# Nanobody mutations against a DUF1284 domain-containing protein

The target is a DUF1284 domain-containing protein from Rhodobacterales.

Target sequence: MTVRLRPHHVLCSLGFEGKGYDSAFIANMANIVFGQLMAPGGEKAQVHITLEADSFCAPCPHRIGLGCASQHDIARLDAAHAQALNLRAGDTLSWGECVERVRARITPDDLDDICVGCQWLPLGMCKTAVAGLLAQT

Starting nanobody, numbered sequentially rather than by an antibody scheme: EVQLQASGGGLVQAGGSLRLSCAASRSLSNFVGMGWYRQAPGKQRELVASIFSDGRTVYPDSVKGRFAISRDNAENTVYLQMNSLKPEDTAVYYCNTRLRSGQAFWGQGTQVTVSS

Predicted structure:
């Protein structure tokens, strides 16, 4: 199973608590994150890094990030996340490796710089997820 | 460590109802989200219902209007009410939960078989 993820969706998957654009998007994200990536054996799932519409964007028939008014903000988030996690468009790596890069390279405080402009950052979900990941080591 | 015990599966005729239960060994107040998934032989596991810490629920179109997820914090239990069951709903049903720490836990499956 290969999941296509934009760079910023790696961290968003870790912080996913059911927030999203609408119920169809949230159901799709829950299926991928909870049902595939976080399921037994999910660490072996192959992740393909893309800067275009990815597996999370598939159920959104309009405004798949790349053609909406927030495209500049999304591109900035992707670039910051890609740099922080050493990801490049076209990379293929396991989900377990994606998680290890977050554990090895990211602190909760780093998110204030990496996630500038993210509407979900003030809710603290991603910071809590990163803190939890680091505590498991 | 969270342990999840799924129960309530069985054999039912098409059009019938079943209620699945997923009892957690810890308080549900620490859970970010809880869900039910199903897997038929040779198919990928798929979401059938999720409930989040703020009470919102989501369902795929294949079960929307027929299935309802709910939680009972006093009993540390999540329920899946399945109505108007169809043979296509035959699968092993799994519950899961995710803590705010990021850890995810899965219960053992319970078989649901819907006869025509």
């Amino acid at each position: 199973m290969t999941v296509r993820l934009r760079p910023h969706h790696v961290l968003c998957s870790l912080g996913f608590e059911g927030k999203g654009y609408d119920s169809a998007f949230i159901a799709n994200m829950a299926n991928i994150v909870f049902g595939q990536l976080m399921a037994p054996g999910g660490e072996k799932a192959q992740v393909h890094i893309t800067l275009e519409a990815d597996s999370f964007c598939a159920p959104c028939p309009h405004r798949i990030g790349l053609g909406c008014a927030s495209q500049h903000d999304i591109a900035r988030l992707d670039a910051a996340h890609a740099q922080a996690l050493n990801l490049r468009a076209g990379d293929t790596l396991s989900w377990g490796e994606c998680v290890e890069r977050v554990r090895a390279r990211i602190t909760p405080d780093d998110l204030d710089d990496i996630c500038v402009g993210c509407q979900w950052l003030p809710l603290g979900m991603c910071k809590t997820a990163v803190a939890g990941l680091l505590a498991q080591t | 460590e969270v342990q999840l015990q799924a129960s309530g599966g069985g054999l039912v005729q098409a059009g019938g109802s079943l209620r699945l239960s997923c009892a957690a060994s810890r308080s549900l107040s620490n859970f970010v989200g809880m869900g039910w998934y199903r897997q038929a032989p040779g198919k990928q596991r798929e979401l059938v219902a999720s409930i989040f810490s703020d009470g919102r629920t989501v369902y795929p179109d294949s079960v929307k209007g027929r299935f309802a997820i709910s939680r009972d914090n006093a009993e540390n239990t999540v329920y899946l009410q399945m109505n108007s069951l169809k043979p296509e709903d035959t699968a092993v049903y799994y519950c899961n939960t995710r803590l705010r720490s990021g850890q995810a836990f899965w219960g053992q499956g319970t078989q649901v078989t819907v006869s025509s």

Every structure here is computed, and every statement about binding is a prediction drawn from those models, not a measurement.

## CDR2 and CDR3 around target Phe34

The binder's Phe52, in CDR2, rests against target Phe16, Glu17, Gly18, Ile26 and Phe34, while its Arg98, in CDR3, touches target Leu14 and Phe34 and hydrogen-bonds to the backbone of Ser13 and Leu14. What happens with p.Phe52Leu and p.Arg98Asn together? Predicted affinity decreases sharply, and the binder can no longer be placed reliably. Both replacements are smaller and may leave gaps around target Phe34, though their effects cannot be separated.

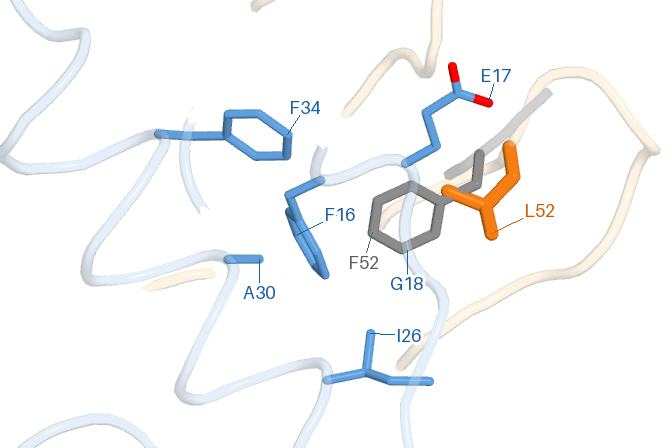
The p.Phe52Leu site with target Phe16, Glu17, Gly18, Ile26 and Phe34, showing the old side chain in gray, the new one in orange and the target's residues in blue. Dashes in these pictures mark polar contacts in a single prediction; the text follows the consensus of the predictions, so the two can differ.

What does p.Gln103Arg do to a CDR3 residue that only grazes target Gln136? The prediction hardly moves, so the starting sequence remains the working design. Arginine grazes the same residue, and its charge apparently finds no partner.

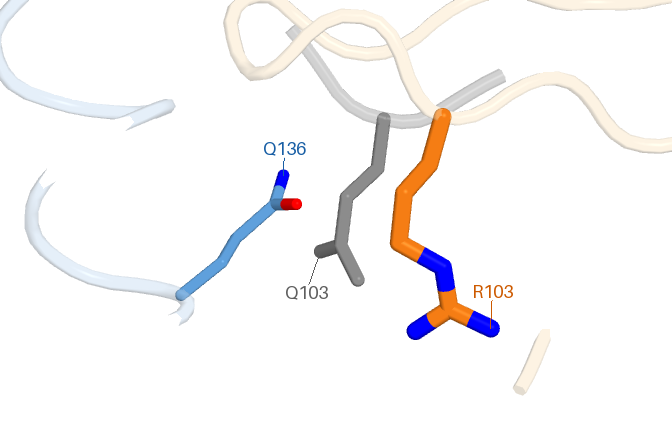
The p.Gln103Arg site beside target Gln136.

In CDR1, the binder's Val32 leans on target Glu17. How does p.Val32Asn fare alongside p.Phe52Ala, which removes the ring lying between target Phe16, Ile26 and Phe34? The pair comes out behind in the prediction, with no dependable binding geometry. Lost nonpolar surface is a plausible cause, at either position or both.

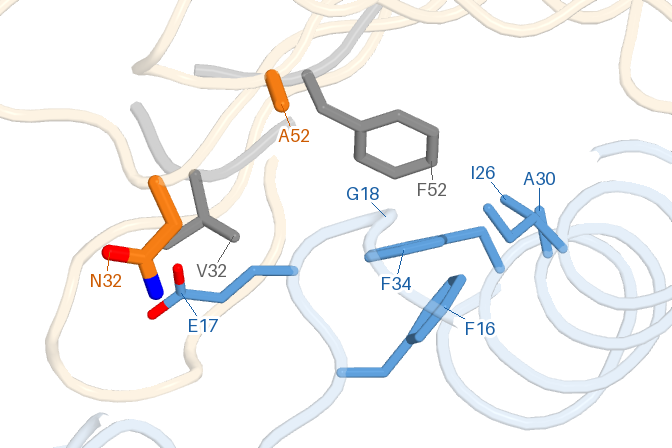
The p.Phe52Ala and p.Val32Asn sites with target Phe16, Glu17, Ile26 and Phe34.

The binder's Ser101, in CDR3, lightly brushes target Ala129, Gly132, Leu133 and Gln136. What if p.Ser101Asp accompanies p.Arg98Met, replacing the arginine that bonds to the target backbone at Ser13 and Leu14? The result is a large predicted gain, and this becomes the working design. Met98 lies against target Phe34 and Met38, and the backbone of Asp101 hydrogen-bonds to target Gln136. The binder's Arg100 also settles against target Glu17, while its Tyr37 loses a hydrogen bond to the backbone of target Ala30. Flexible, uncharged methionine probably suits this greasy patch better than arginine, but neither mutation is tested alone.

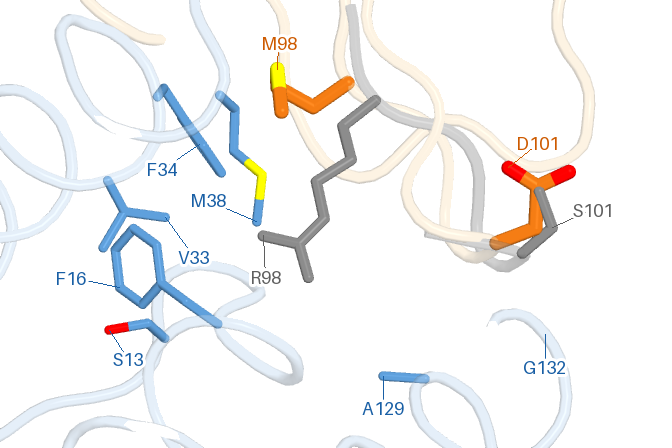
The p.Arg98Met and p.Ser101Asp sites with target Ser13, Phe34, Met38, Ala129 and Gly132.

## CDR2 and its neighbors

The binder's Met34, in CDR1, has no consistent contact with the target, and its Arg56, in CDR2, sits near the like charge of target Lys19. How do p.Met34Leu and p.Arg56Asn affect binding? Predicted affinity stays about level, and neither is kept. Leu34 remains out of contact, Asn56 skims target Ile26, and the binder's Arg100 lies less closely against target Glu17. Removing the nearby positive charge brings no evident benefit in this pairing.

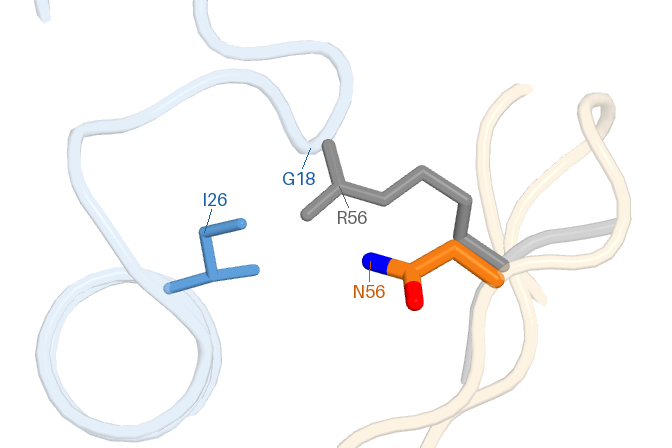
The p.Arg56Asn site with target Gly18 and Ile26.

The binder's Asp54 forms a salt bridge with target Lys19, beside the patch that its Phe52 covers. What follows from p.Asp54Glu with p.Phe52Ile? Together they are predicted to diminish binding greatly, and the model finds no trustworthy pose. Glutamate keeps the charge but lengthens the side chain, while branched isoleucine cannot reproduce a flat ring. The lost ring seems the likelier cause, although this step cannot establish that.

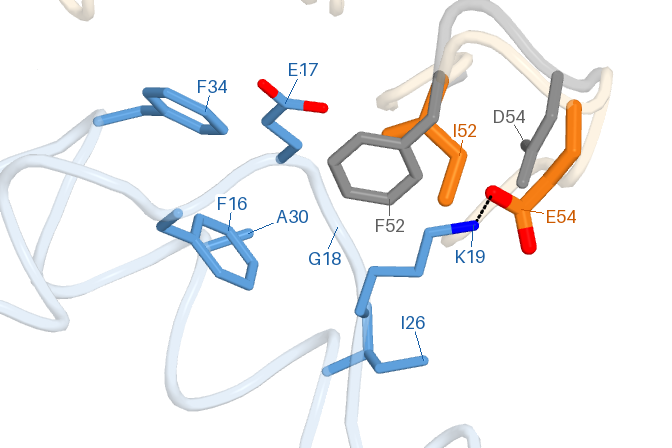
The p.Phe52Ile and p.Asp54Glu sites with target Phe16, Glu17, Lys19, Ile26 and Phe34.

Further along CDR2, Val58 nestles against Ser23, Ile26 and Ala27 on a target helix. How does the larger side chain of p.Val58Phe fare? It brings a large predicted loss, leaving the binder's placement uncertain. As the only mutation, it shows that this position is sensitive, probably because there is too little room against the helix for a ring.

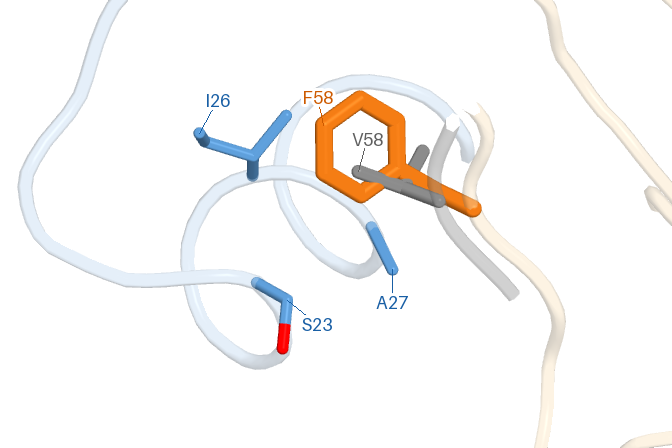
The p.Val58Phe site with target Ser23, Ile26 and Ala27.

What about p.Val58Ile at that same helix contact, combined with p.Phe52Asp, which puts an acid where the ring meets target Phe16, Ile26 and Phe34? This variant falls far behind in the prediction. Asp52 gives up all of the ring's contacts and merely brushes target Lys19, while Ile58 touches target Ser23 and Ile26 but not Ala27. Framework contacts shift as well, with the binder's Leu47 gaining target Ala30 and its Tyr37 losing target Gly35. A charge is probably a poor cover for this largely nonpolar patch, and the isoleucine's own effect remains unknown.

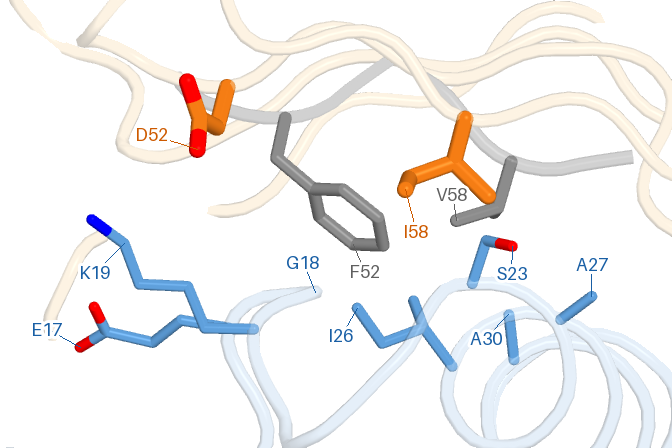
The p.Phe52Asp and p.Val58Ile sites with target Glu17, Lys19, Ser23, Ile26 and Ala27.

The binder's Ser50, at the base of CDR2, just reaches target Phe34, which its Phe52 also contacts. What comes of p.Ser50Asp with p.Phe52Ile? Predicted affinity decreases steeply, and no convincing complex emerges. Burying a negative charge beside a phenylalanine could be costly, but the removal of the binder's ring could also explain the result.

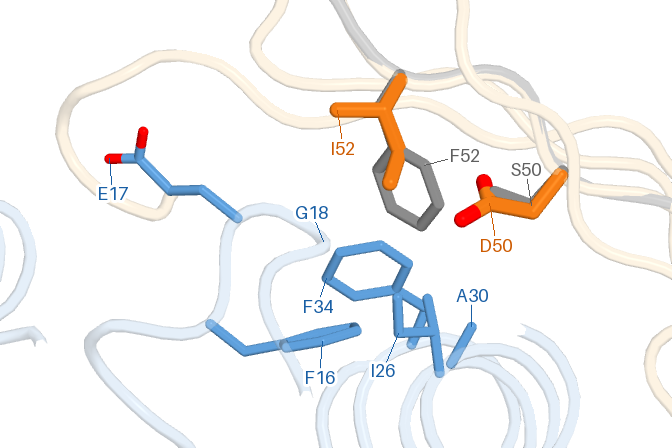
The p.Phe52Ile and p.Ser50Asp variant laid onto the working design's pose, with target Phe16, Glu17, Ile26 and Phe34.

What does p.Arg56Gly do by itself, removing the side chain near the positive charge of target Lys19? Predicted binding is essentially unchanged, and arginine stays. Gly56 makes no lasting contact, and the framework's Gln44 drifts from target Met1. With asparagine and glycine both tolerated, the side chain at position 56 appears to contribute little overall.

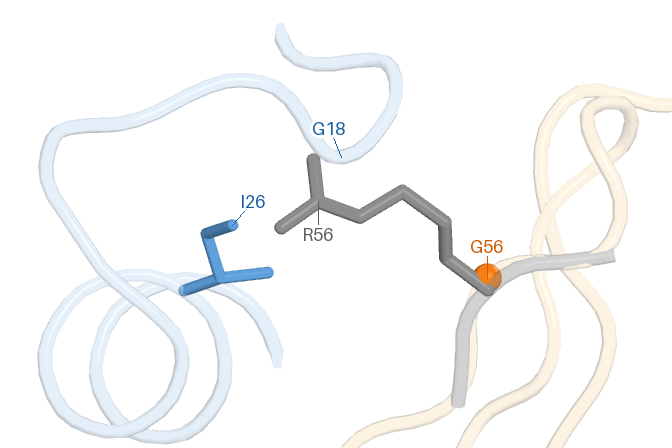
The p.Arg56Gly site with target Gly18 and Ile26.

The binder's Tyr59, in CDR2, has only glancing contact with target Ala27. Does p.Tyr59Met make a difference? The variant draws level in the prediction and is set aside. Methionine makes the same faint contact, and the binder's Gln44 again leaves target Met1. Position 59 probably lies too far toward the rim for this swap to matter.

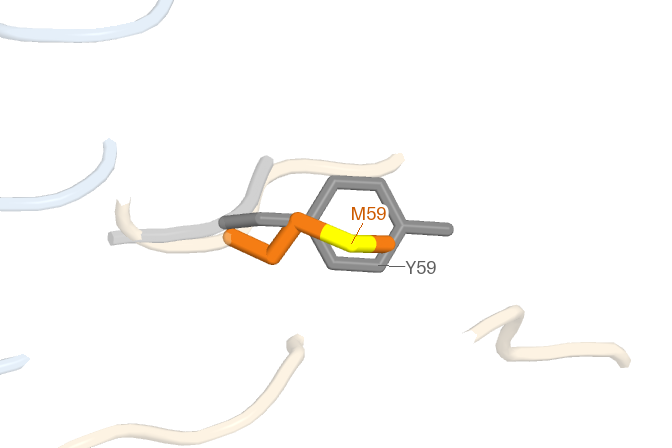
The p.Tyr59Met site, with no target residue near enough to be drawn.

## CDR3 and the base of CDR2

The binder's Asp101 hydrogen-bonds through its backbone to target Gln136. What happens when p.Asp101Asn removes its charge? There is no appreciable predicted change, and aspartate is retained. Asn101 makes the same backbone bond, suggesting that the earlier gain does not depend on a negative charge here.

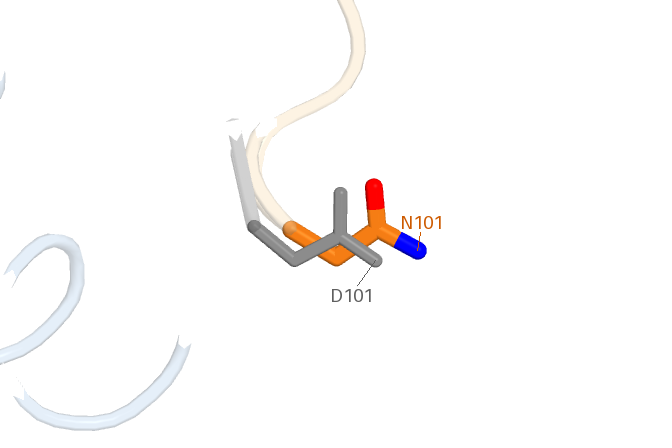
The p.Asp101Asn site, with no target residue within drawing distance.

At the start of CDR3, Asn96 sits at the fringe of target Phe34. How does the nonpolar replacement p.Asn96Leu perform? It is predicted to diminish binding. Leu96 does press against target Phe34, but the binder's Tyr37 loses target Phe34 and Gly35, and its Leu47 trades target Ala27 for Ala30 and Phe34. The leucine seems to displace existing framework contacts, so a new hydrophobic contact can cost more than it adds.

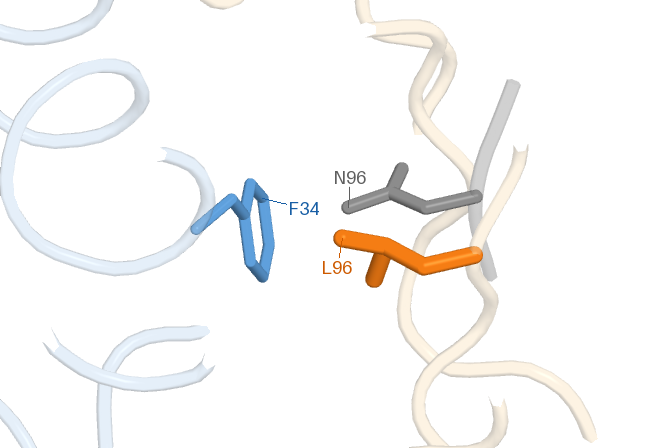
The p.Asn96Leu site beside target Phe34.

The binder's Ser50 and Ala104 make only slight contact with target Phe34 and Met38, respectively. What do p.Ser50Asn and p.Ala104Pro do together? Predicted affinity increases, and both enter the working design. Asn50 now lies against target Phe34, Pro104 meets target Met38, and the framework's Trp106 also reaches target Phe34. Slightly larger, uncharged side chains may fill gaps here, and proline may steady CDR3, but the credit belongs to the pair.

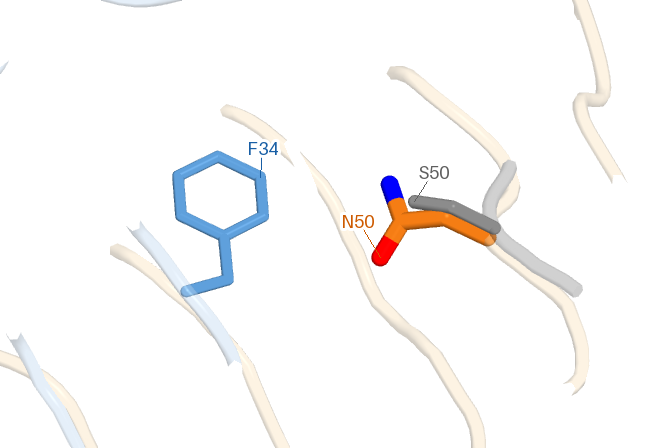
The p.Ser50Asn site beside target Phe34.

Gly102, in the binder's CDR3, scarcely reaches target Met38. What is the effect of giving it a side chain with p.Gly102Val? The variant comes out ahead in the prediction and becomes the working design. Val102 fits against Ala129 and Leu133 on the target's C-terminal helix. The binder's Arg100 loses target Thr128 and its Trp106 loses target Phe34, while its Arg56 moves away from target Lys19. This lone mutation probably helps by covering nonpolar surface that glycine cannot reach.

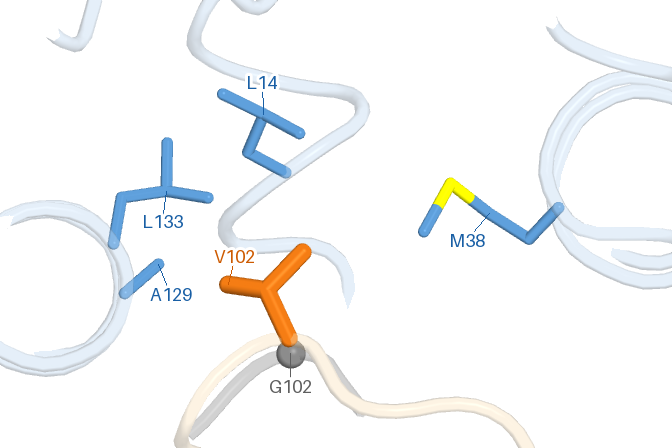
The p.Gly102Val site with target Leu14, Met38, Ala129 and Leu133.

## The CDR2 face and the edge of CDR3

In the working design, Val58 rests on target Ile26 and Ala27. What does the smaller, polar side chain of p.Val58Ser do? A large predicted loss follows. Ser58 still touches both residues, but contacts fade between the binder's Asn50 and target Phe34, its Arg100 and target Glu17, and its Val102 and target Ala129. Given the phenylalanine result, this site seems to need a compact nonpolar side chain that helps seat the whole binder.

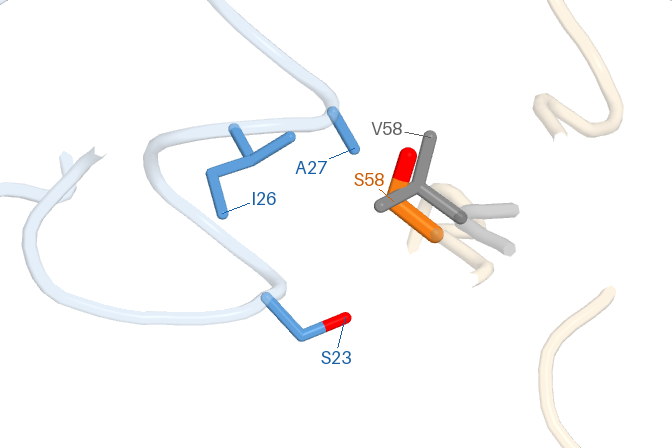
The p.Val58Ser site with target Ser23, Ile26 and Ala27.

The binder's Gln103 still only skims target Gln136. Does p.Gln103Arg behave differently now that its neighbors have changed? Predicted affinity again holds steady, and glutamine stays. Arginine remains at the margin of target Gln136, suggesting that this side chain has little role in either setting.

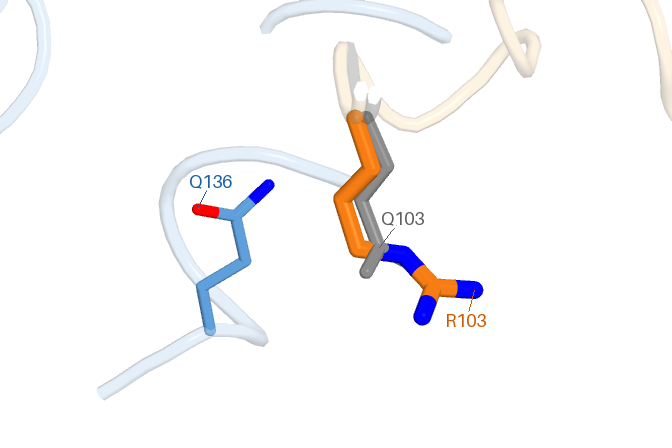
The p.Gln103Arg site in the updated CDR3, beside target Gln136.

The binder's Phe52 still spans target Phe16, Glu17, Gly18, Ile26 and Phe34, while its Asp54 now only brushes target Lys19. How do p.Phe52Trp and p.Asp54Gly fare together? Predicted affinity decreases greatly, so neither is kept. Trp52 reaches the same target residues, and Gly54 has no stable contact. The binder's Arg56 loses its hydrogen bond to the backbone of target Gly18, its Asn50 leaves target Phe34 and its Met98 leaves target Met38, although its Pro104 and Trp106 gain target Phe34. The bulkier ring may crowd the site, or glycine may loosen the loop, but the contacts do not settle which.

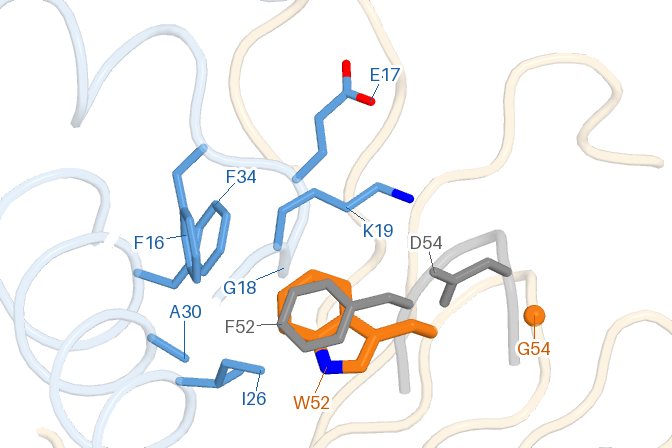
The p.Phe52Trp and p.Asp54Gly sites with target Phe16, Glu17, Gly18, Lys19, Ile26 and Phe34.

## The whole interface

The best design carries p.Ser50Asn, p.Arg98Met, p.Ser101Asp, p.Gly102Val and p.Ala104Pro. It comes out far ahead of the starting nanobody in the prediction, and its interface is modelled with confidence.

Final sequence: EVQLQASGGGLVQAGGSLRLSCAASRSLSNFVGMGWYRQAPGKQRELVANIFSDGRTVYPDSVKGRFAISRDNAENTVYLQMNSLKPEDTAVYYCNTMLRDVQPFWGQGTQVTVSS

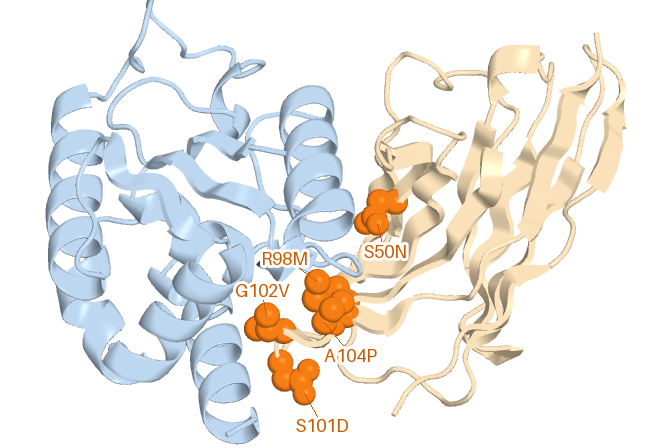
The final complex, with the target in pale blue, the binder in pale orange and the side chains that differ from the start as orange spheres.

The predictions favor close, uncharged contact around target Phe34 and Met38, supplied by the binder's Asn50, Met98 and Pro104, each introduced as part of a pair. They favor keeping phenylalanine at binder position 52: every replacement loses ground, though always alongside another mutation. The most direct evidence supports compact nonpolar side chains at binder positions 58 and 102, with one valine against target Ile26 and Ala27 and the other against target Ala129 and Leu133.

Around this core, the binder's framework residues Tyr37, Leu47 and Trp106 cover the target from Ala27 to Pro40, its Val32 and Arg100 meet target Glu17, and its backbone at position 101 bonds to target Gln136. These contacts look worth preserving, while binder positions 56, 59 and 103 tolerate the replacements tried. The predictions argue against a bulky ring or a small polar residue at 58, against leucine at 96 and, less certainly, against acidic side chains at 50 or 52, next to target Phe34.